Minibinder design against an NlpC/P60 family protein from Micrococcaceae

The binder covers a target surface made mostly of loops, with short stretches of strand and helix alongside. Acidic side chains lie on one part of it, and glycines, a methionine and aromatic rings on another.

Target sequence: MSPLSNRVSSESGNIWDSAAASEAGTANGRILAFARSQLGAIQDCTVLGEGALRAAGVTGVGDESPESLMAFATPVSDPQPGDFVYYADGGMGFSHNAIYLGNGRAIHSGWNGNQTVEESVDVGSGPVYYRVNG

Starting binder, 66 residues: QKKKYFFPSPRHFERFMEKNAEKYAGMTEDEIIEAFERKMDKEPNMSDEDRETMLRWLREYLERKR

Folding the sequences together gives this model.
Amino acid sequence: MSPLSNRVSSESGNIWDSAAASEAGTANGRILAFARSQLGAIQDCTVLGEGALRAAGVTGVGDESPESLMAFATPVSDPQPGDFVYYADGGMGFSHNAIYLGNGRAIHSGWNGNQTVEESVDVGSGPVYYRVNG
Amino acid sequence: QKKKYFFPSPRHFERFMEKNAEKYAGMTEDEIIEAFERKMDKEPNMSDEDRETMLRWLREYLERKR
Repeated sequence: MSPLSNRVSSESGNIWDSAAASEAGTANGRILAFARSQLGAIQDCTVLGEGALRAAGVTGVGDESPESLMAFATPVSDPQPGDFVYYADGGMGFSHNAIYLGNGRAIHSGWNGNQTVEESVDVGSGPVYYRVNG
Repeated sequence: QKKKYFFPSPRHFERFMEKNAEKYAGMTEDEIIEAFERKMDKEPNMSDEDRETMLRWLREYLERKR
């Protein structure tokens, strides 16, 4: 049985089928692609994080805080591009989150008038790194 | 010249207030406002516009909780 409606693109390389199997470096690749697609967006830092988790295939992502985003991830000491970054104080005592790009850089939302920009990872209280499905 | 600080959205501000509600329940509105002024003073490059915006959000939040 292969009705036409069951095969949206009829491609053999179905990326949706591999979403659950992409819990290693592939999740970070999807997170990076998503975060880069958000450059210039006007949004809160948690919106960036929520979208990044969904792009990585994580289910159950709701209206998250910087702290609750990290519950979907595991702390790491050797950060890699695509890791989440948590700040207890991103400025003025408000917690903050970002997506690490490597080389001391990260994508931040809520920066420069609530914009999504590439900026130093070394802001506020300094970074704590988390890896999705890691 | 670009700002080098995070400024919360209204949604992030509301979450912050809800998470800290018990802390503020024992404070007067004036004490809460003074606490936020001290928060903002920790950011030396904060614009007057951002400061006024934060205080407006705070006063609106407090009025809703009366």

All structures here are computed, and every shift in binding is a prediction rather than a measurement. Each round changes the binder in the best design so far, called the reference.

1. S9N + R15N + M46E. Binder Ser9 hydrogen-bonds to target Asp44, Arg15 forms salt bridges with target Asp44 and Asp63, and Met46 rests on target Met92. Swap these in and the design ends up a much weaker predicted binder. No reliable pose emerges. Losing a positive charge beside the acids and placing a negative one against methionine could both contribute.

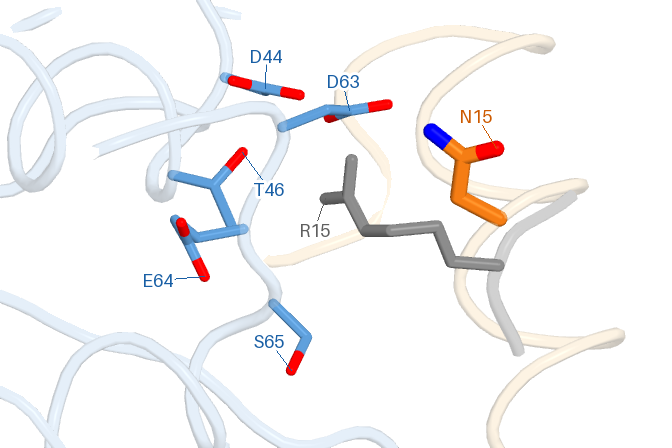
R15N near target Asp44, Thr46 and Asp63, with the old side chain gray, the new one orange and target residues blue. Each close-up shows one of several predicted models, with close polar atoms joined by dashes; the text counts only contacts that most of the models share.

2. R15I + K39Y. Besides its salt bridges, binder Arg15 hydrogen-bonds to target Thr46, while Lys39 bonds to the backbone of target Met92. Predicted affinity decreases relative to the reference. The binder's placement is uncertain, but isoleucine cannot pair with carboxylates, which may explain part of the loss.

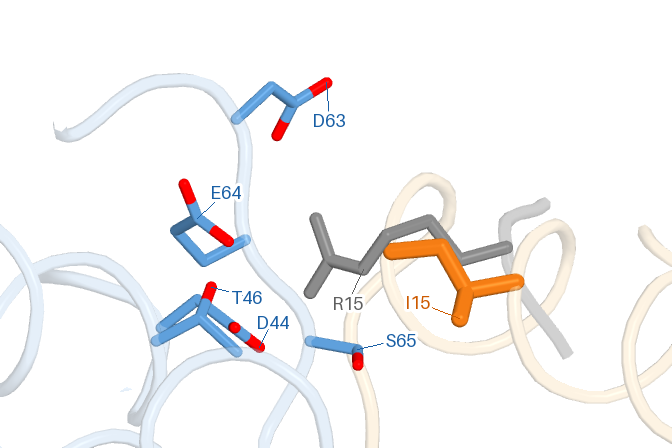
R15I near target Asp44, Thr46 and Asp63.

3. K4G + K39R + E43Y. Binder Lys4 grazes target Trp111 and Glu119, Lys39 bonds to the target's Met92 backbone, and Glu43 lies against that methionine. After these changes, the binder is predicted to bind much more tightly, and all three are carried forward. Tyr43 packs against target Gly91 and Met92 and hydrogen-bonds to the Gly91 backbone, while Arg39 leans on Met92. Gly4 makes little contact, but neighboring Tyr5 gains target Asn112; binder Ser9 loses a hydrogen bond. A ring plausibly suits the glycine and methionine loop better than a carboxylate, though no change is isolated.

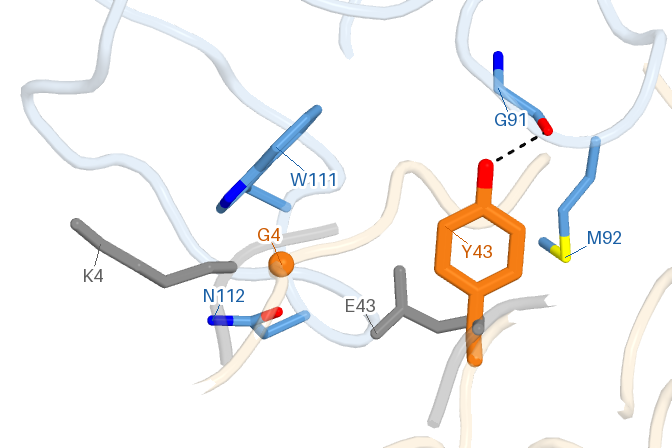
E43Y and K4G with target Gly91, Met92, Trp111 and Asn112.

4. P8F + R11K + H12Q. Binder Pro8 touches target Phe94, and Arg11 pairs with target Asp63. His12 sits against target Pro66, Phe94 and Ser95, bonding to the Ser95 backbone. With these swapped in, the design is modelled as a weaker binder. Phe8 and Lys11 keep their partners, but Gln12 touches only target Thr46, and binder Phe6 slips off target Cys45 and Phe94. The histidine ring may help seat this whole segment.

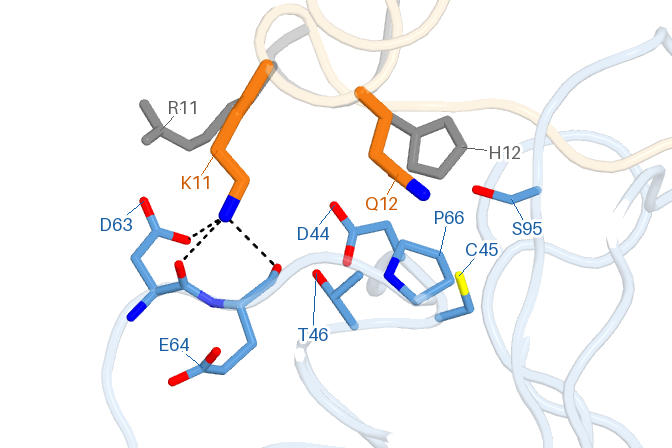
H12Q and R11K near target Thr46, Asp63, Pro66 and Ser95.

5. R39A + Y43G. Binder Arg39 and Tyr43 both cover target Met92, and Tyr43 also holds target Gly91. Computed affinity drops sharply against the reference. No dependable pose is found; alanine and glycine are presumably too small to cover the methionine.

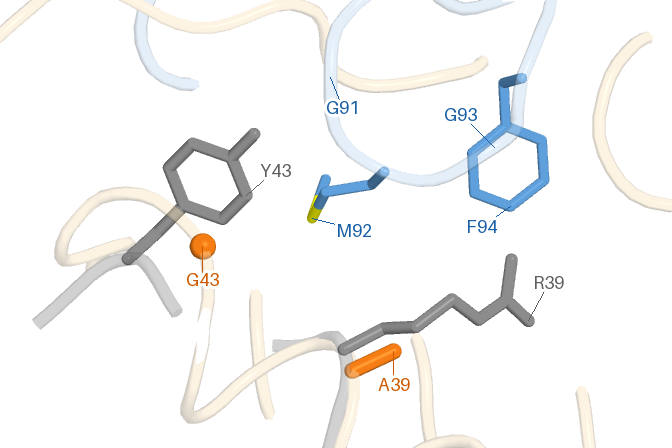
Y43G and R39A beside the target loop from Gly91 to Phe94.

6. G4N + E60D. Binder Gly4 only brushes target Trp111 and Asn112, and Glu60 in helix 3 has no lasting target contact. After this pair, the binder is expected to bind far more loosely. Asn4 packs against both target residues and hydrogen-bonds to Asn112, yet binder His12 loses target Phe94. The contacts do not readily explain so large a drop. The loop may need glycine's flexibility, or aspartate may weaken the helix.

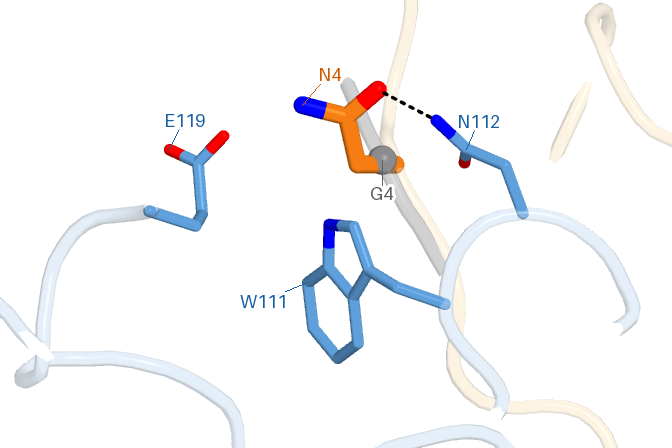
G4N near target Trp111, Asn112 and Glu119.

7. Y5V + H12V + R15L. Binder Tyr5 holds target Asn112 through packing and backbone hydrogen bonds, His12 nestles among target Pro66, Phe94 and Ser95, and Arg15 pairs with target Asp63. Make these swaps and the predicted result is a far weaker binder. It has no trustworthy pose. Aliphatic side chains supply neither histidine's hydrogen bond nor arginine's charge, a plausible cause.

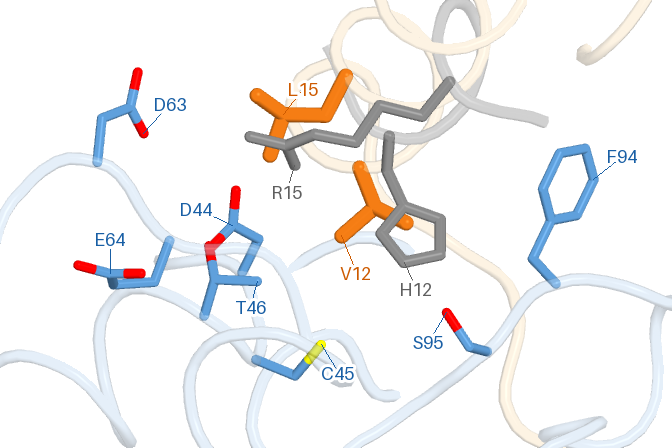
H12V and R15L near target Asp63, Phe94 and Ser95.

8. F6L + Y43V. Binder Phe6 fits among target Cys45, Phe94, His96, Gly110 and Trp111, while Tyr43 covers target Gly91 and Met92. Modelled affinity falls steeply from the reference. Leu6 keeps His96 and Trp111 and reaches target His108, but leaves its other partners. Val43 touches only Met92, and binder His12 loses Phe94. Both sites seem to favor a broad ring over a smaller branched chain.

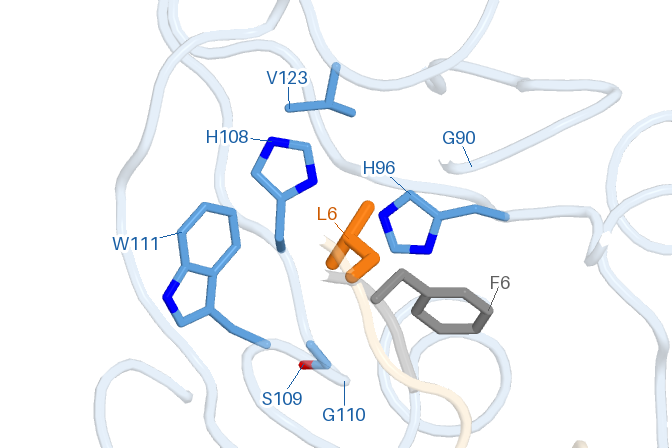
F6L among target His96, His108, Gly110 and Trp111.

9. F16Y + R39K + D50S. Binder Phe16 lies on target Gly93 and Phe94, Arg39 on target Met92, and Asp50 skims target Asn112 and Gly113. After these changes, the binder is predicted to bind about as before, so the reference stays. Tyr16 keeps the same packing, Lys39 hydrogen-bonds to the Met92 backbone, and Ser50 has no steady partner. Either long, basic side chain appears workable at 39.

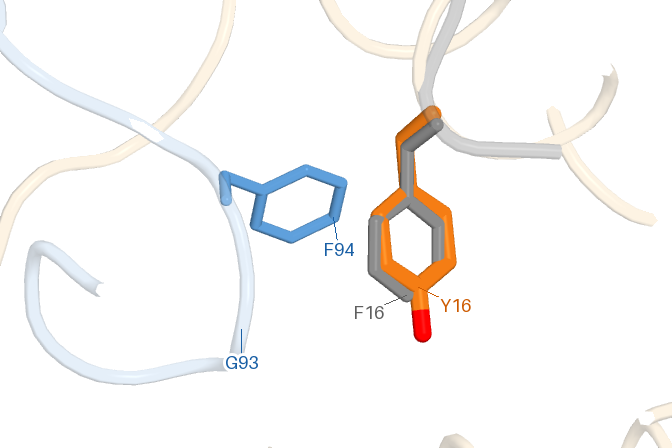
F16Y beside target Gly93 and Phe94.

10. R15V + Y43H. Binder Arg15 pairs with target Asp63 and touches target Ser65; Tyr43 holds target Gly91 and Met92. Swap in both and the design comes out a much weaker binder in the prediction. His43 keeps the tyrosine's contacts, whereas Val15 loses hold of the target and binder His12 leaves target Phe94. Suspicion falls on the missing arginine, although the smaller ring at 43 may also matter.

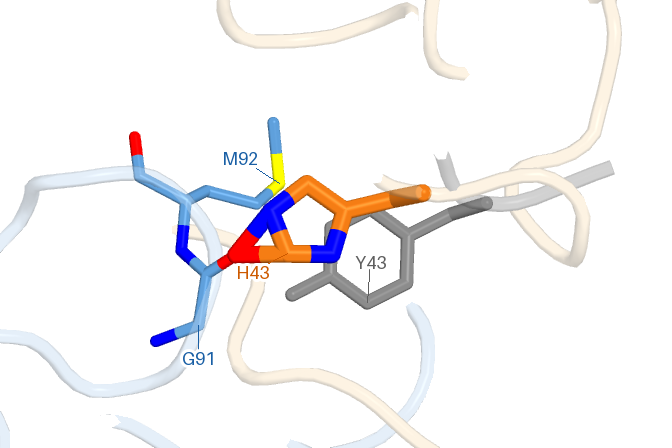
Y43H beside target Gly91 and Met92.

11. F16H + K65N. Binder Phe16 packs against target Gly93 and Phe94, and Lys65 makes no stable target contact. Predicted affinity increases greatly, and this design becomes the reference. His16 keeps only Phe94, Asn65 remains unengaged, and binder Phe36 now reaches Phe94 too. The smaller ring may let helix 2 settle closer, but a contribution from K65N cannot be excluded.

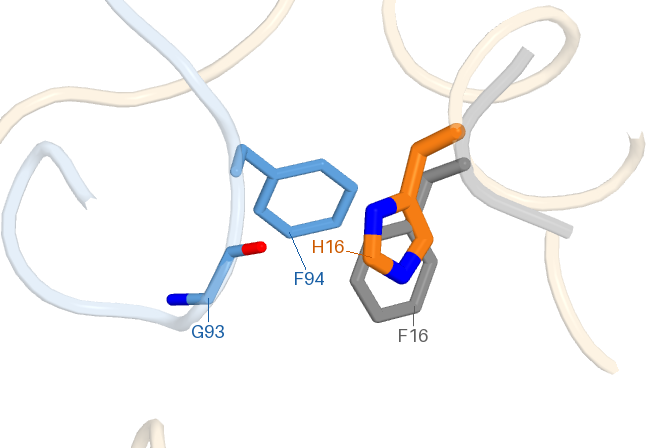
F16H beside target Gly93 and Phe94.

12. F7S + S9K. Binder Phe7 makes a backbone hydrogen bond with target Gly110 and touches target Gly113, while Ser9 hydrogen-bonds to target Asp44. After this pair, computed binding is much looser. Ser7 keeps its contacts and adds a bond to Gly113. Lys9 still touches Asp44 but bonds to target Asn114 instead. Despite some new packing elsewhere, binder Arg15 loses its salt bridge with target Asp63 and its bond to target Glu64. The binder seems to shift away from the acidic patch.

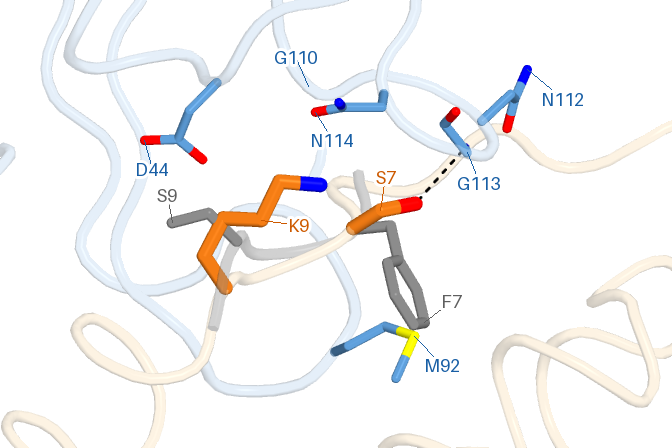
F7S and S9K near target Asp44, Gly110, Gly113 and Asn114.

13. R11L + F13D. Binder Arg11 forms a salt bridge with target Asp63, and Phe13 packs against target Phe94. Swap these in and the design is expected to be a far weaker binder. No convincing pose results. The pair removes a charge match and puts a carboxylate at a hydrophobic site, and either could be costly.

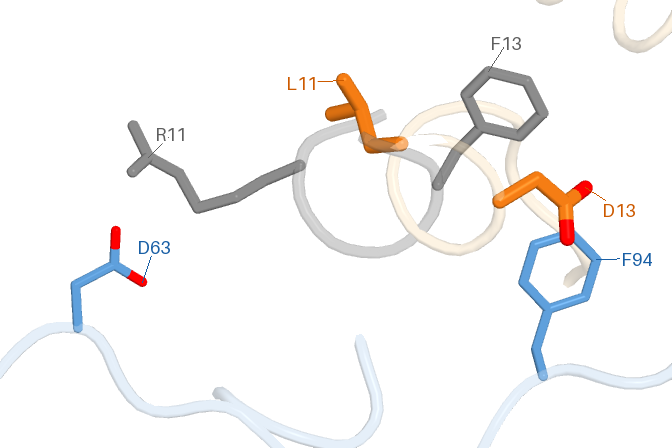
R11L and F13D with target Asp63 and Phe94.

14. F7M + E34A. Binder Phe7 contacts target Gly110 and Gly113, and Glu34 has no regular target partner. Predicted affinity is roughly maintained, and neither change is kept. Met7 preserves both contacts, while binder Tyr5 and Met40 pick up target Met92. The Gly110 bond uses the backbone, which probably explains why the ring is dispensable.

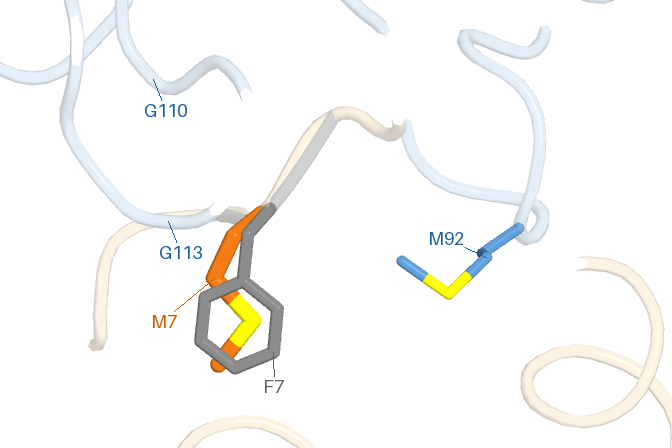
F7M near target Met92, Gly110 and Gly113.

15. K3N + F7M + W57N. Binder Phe7 sits by target Gly110 and Gly113; neither Lys3 nor Trp57 steadily touches the target. After these changes, the binder is predicted to bind more loosely. Met7 again keeps its contacts, binder Tyr5 gains target Met92, and binder His12 bonds to target Asp44. The interface does not explain the loss. Trp57 may instead support the binder's own fold.

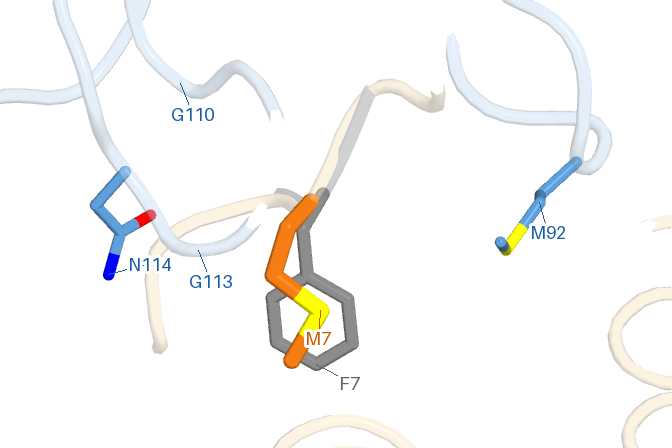
F7M near target Gly110, Gly113 and Asn114.

16. K3N + F7M + N45D. Binder Phe7 has the same glycine partners, and Lys3 and Asn45 have no persistent ones. With these swapped in, the design is predicted to bind much like the reference, which is retained. The contact changes match round 14. Since K3N + F7M is tolerated here, W57N is the likely cause of the loss in round 15.

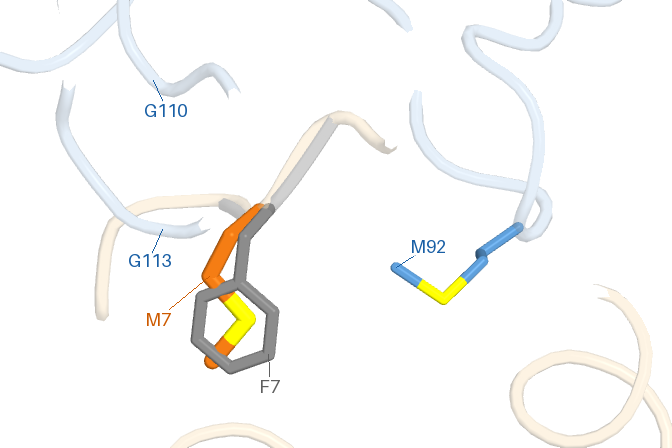
F7M with target Met92, Gly110 and Gly113.

The best design is that of round 11, carrying K4G + F16H + K39R + E43Y + K65N. It has a confidently modelled interface and is predicted to bind far better than the starting binder.

Final sequence: QKKGYFFPSPRHFERHMEKNAEKYAGMTEDEIIEAFERRMDKYPNMSDEDRETMLRWLREYLERNR

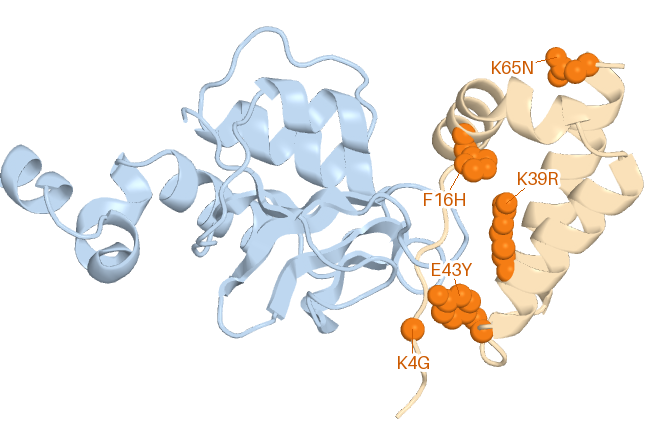
The final complex, with the target pale blue, the binder pale orange and side chains that differ from the start as orange spheres.

The predictions favor a binder that surrounds target Phe94 with rings and nonpolar side chains, here Phe6, Pro8, His12, Phe13, His16, Phe36 and Met54. Phenylalanine at binder position 6 also reaches target His96 and Trp111, and histidine at 12 adds a bond to the target's Ser95 backbone. Target Gly91 and Met92 appear to suit tyrosine at binder position 43, supported by arginine or lysine at 39 and methionine at 46.

On the acidic side, the predictions favor binder Arg11 and Arg15 facing target Asp63, Lys19 facing target Glu67, and a small hydrogen-bonding Ser9 at target Asp44. Binder positions 5 and 7 hold target Asn112 and Gly110 largely through the backbone, with glycine preferred at 4 and phenylalanine or methionine acceptable at 7.

Most of this evidence comes from combined changes, but it argues against uncharged residues at binder position 15, acids against target Phe94 or Met92, small side chains at 6, 39 or 43, and replacing binder Trp57 merely because it has no steady target contact.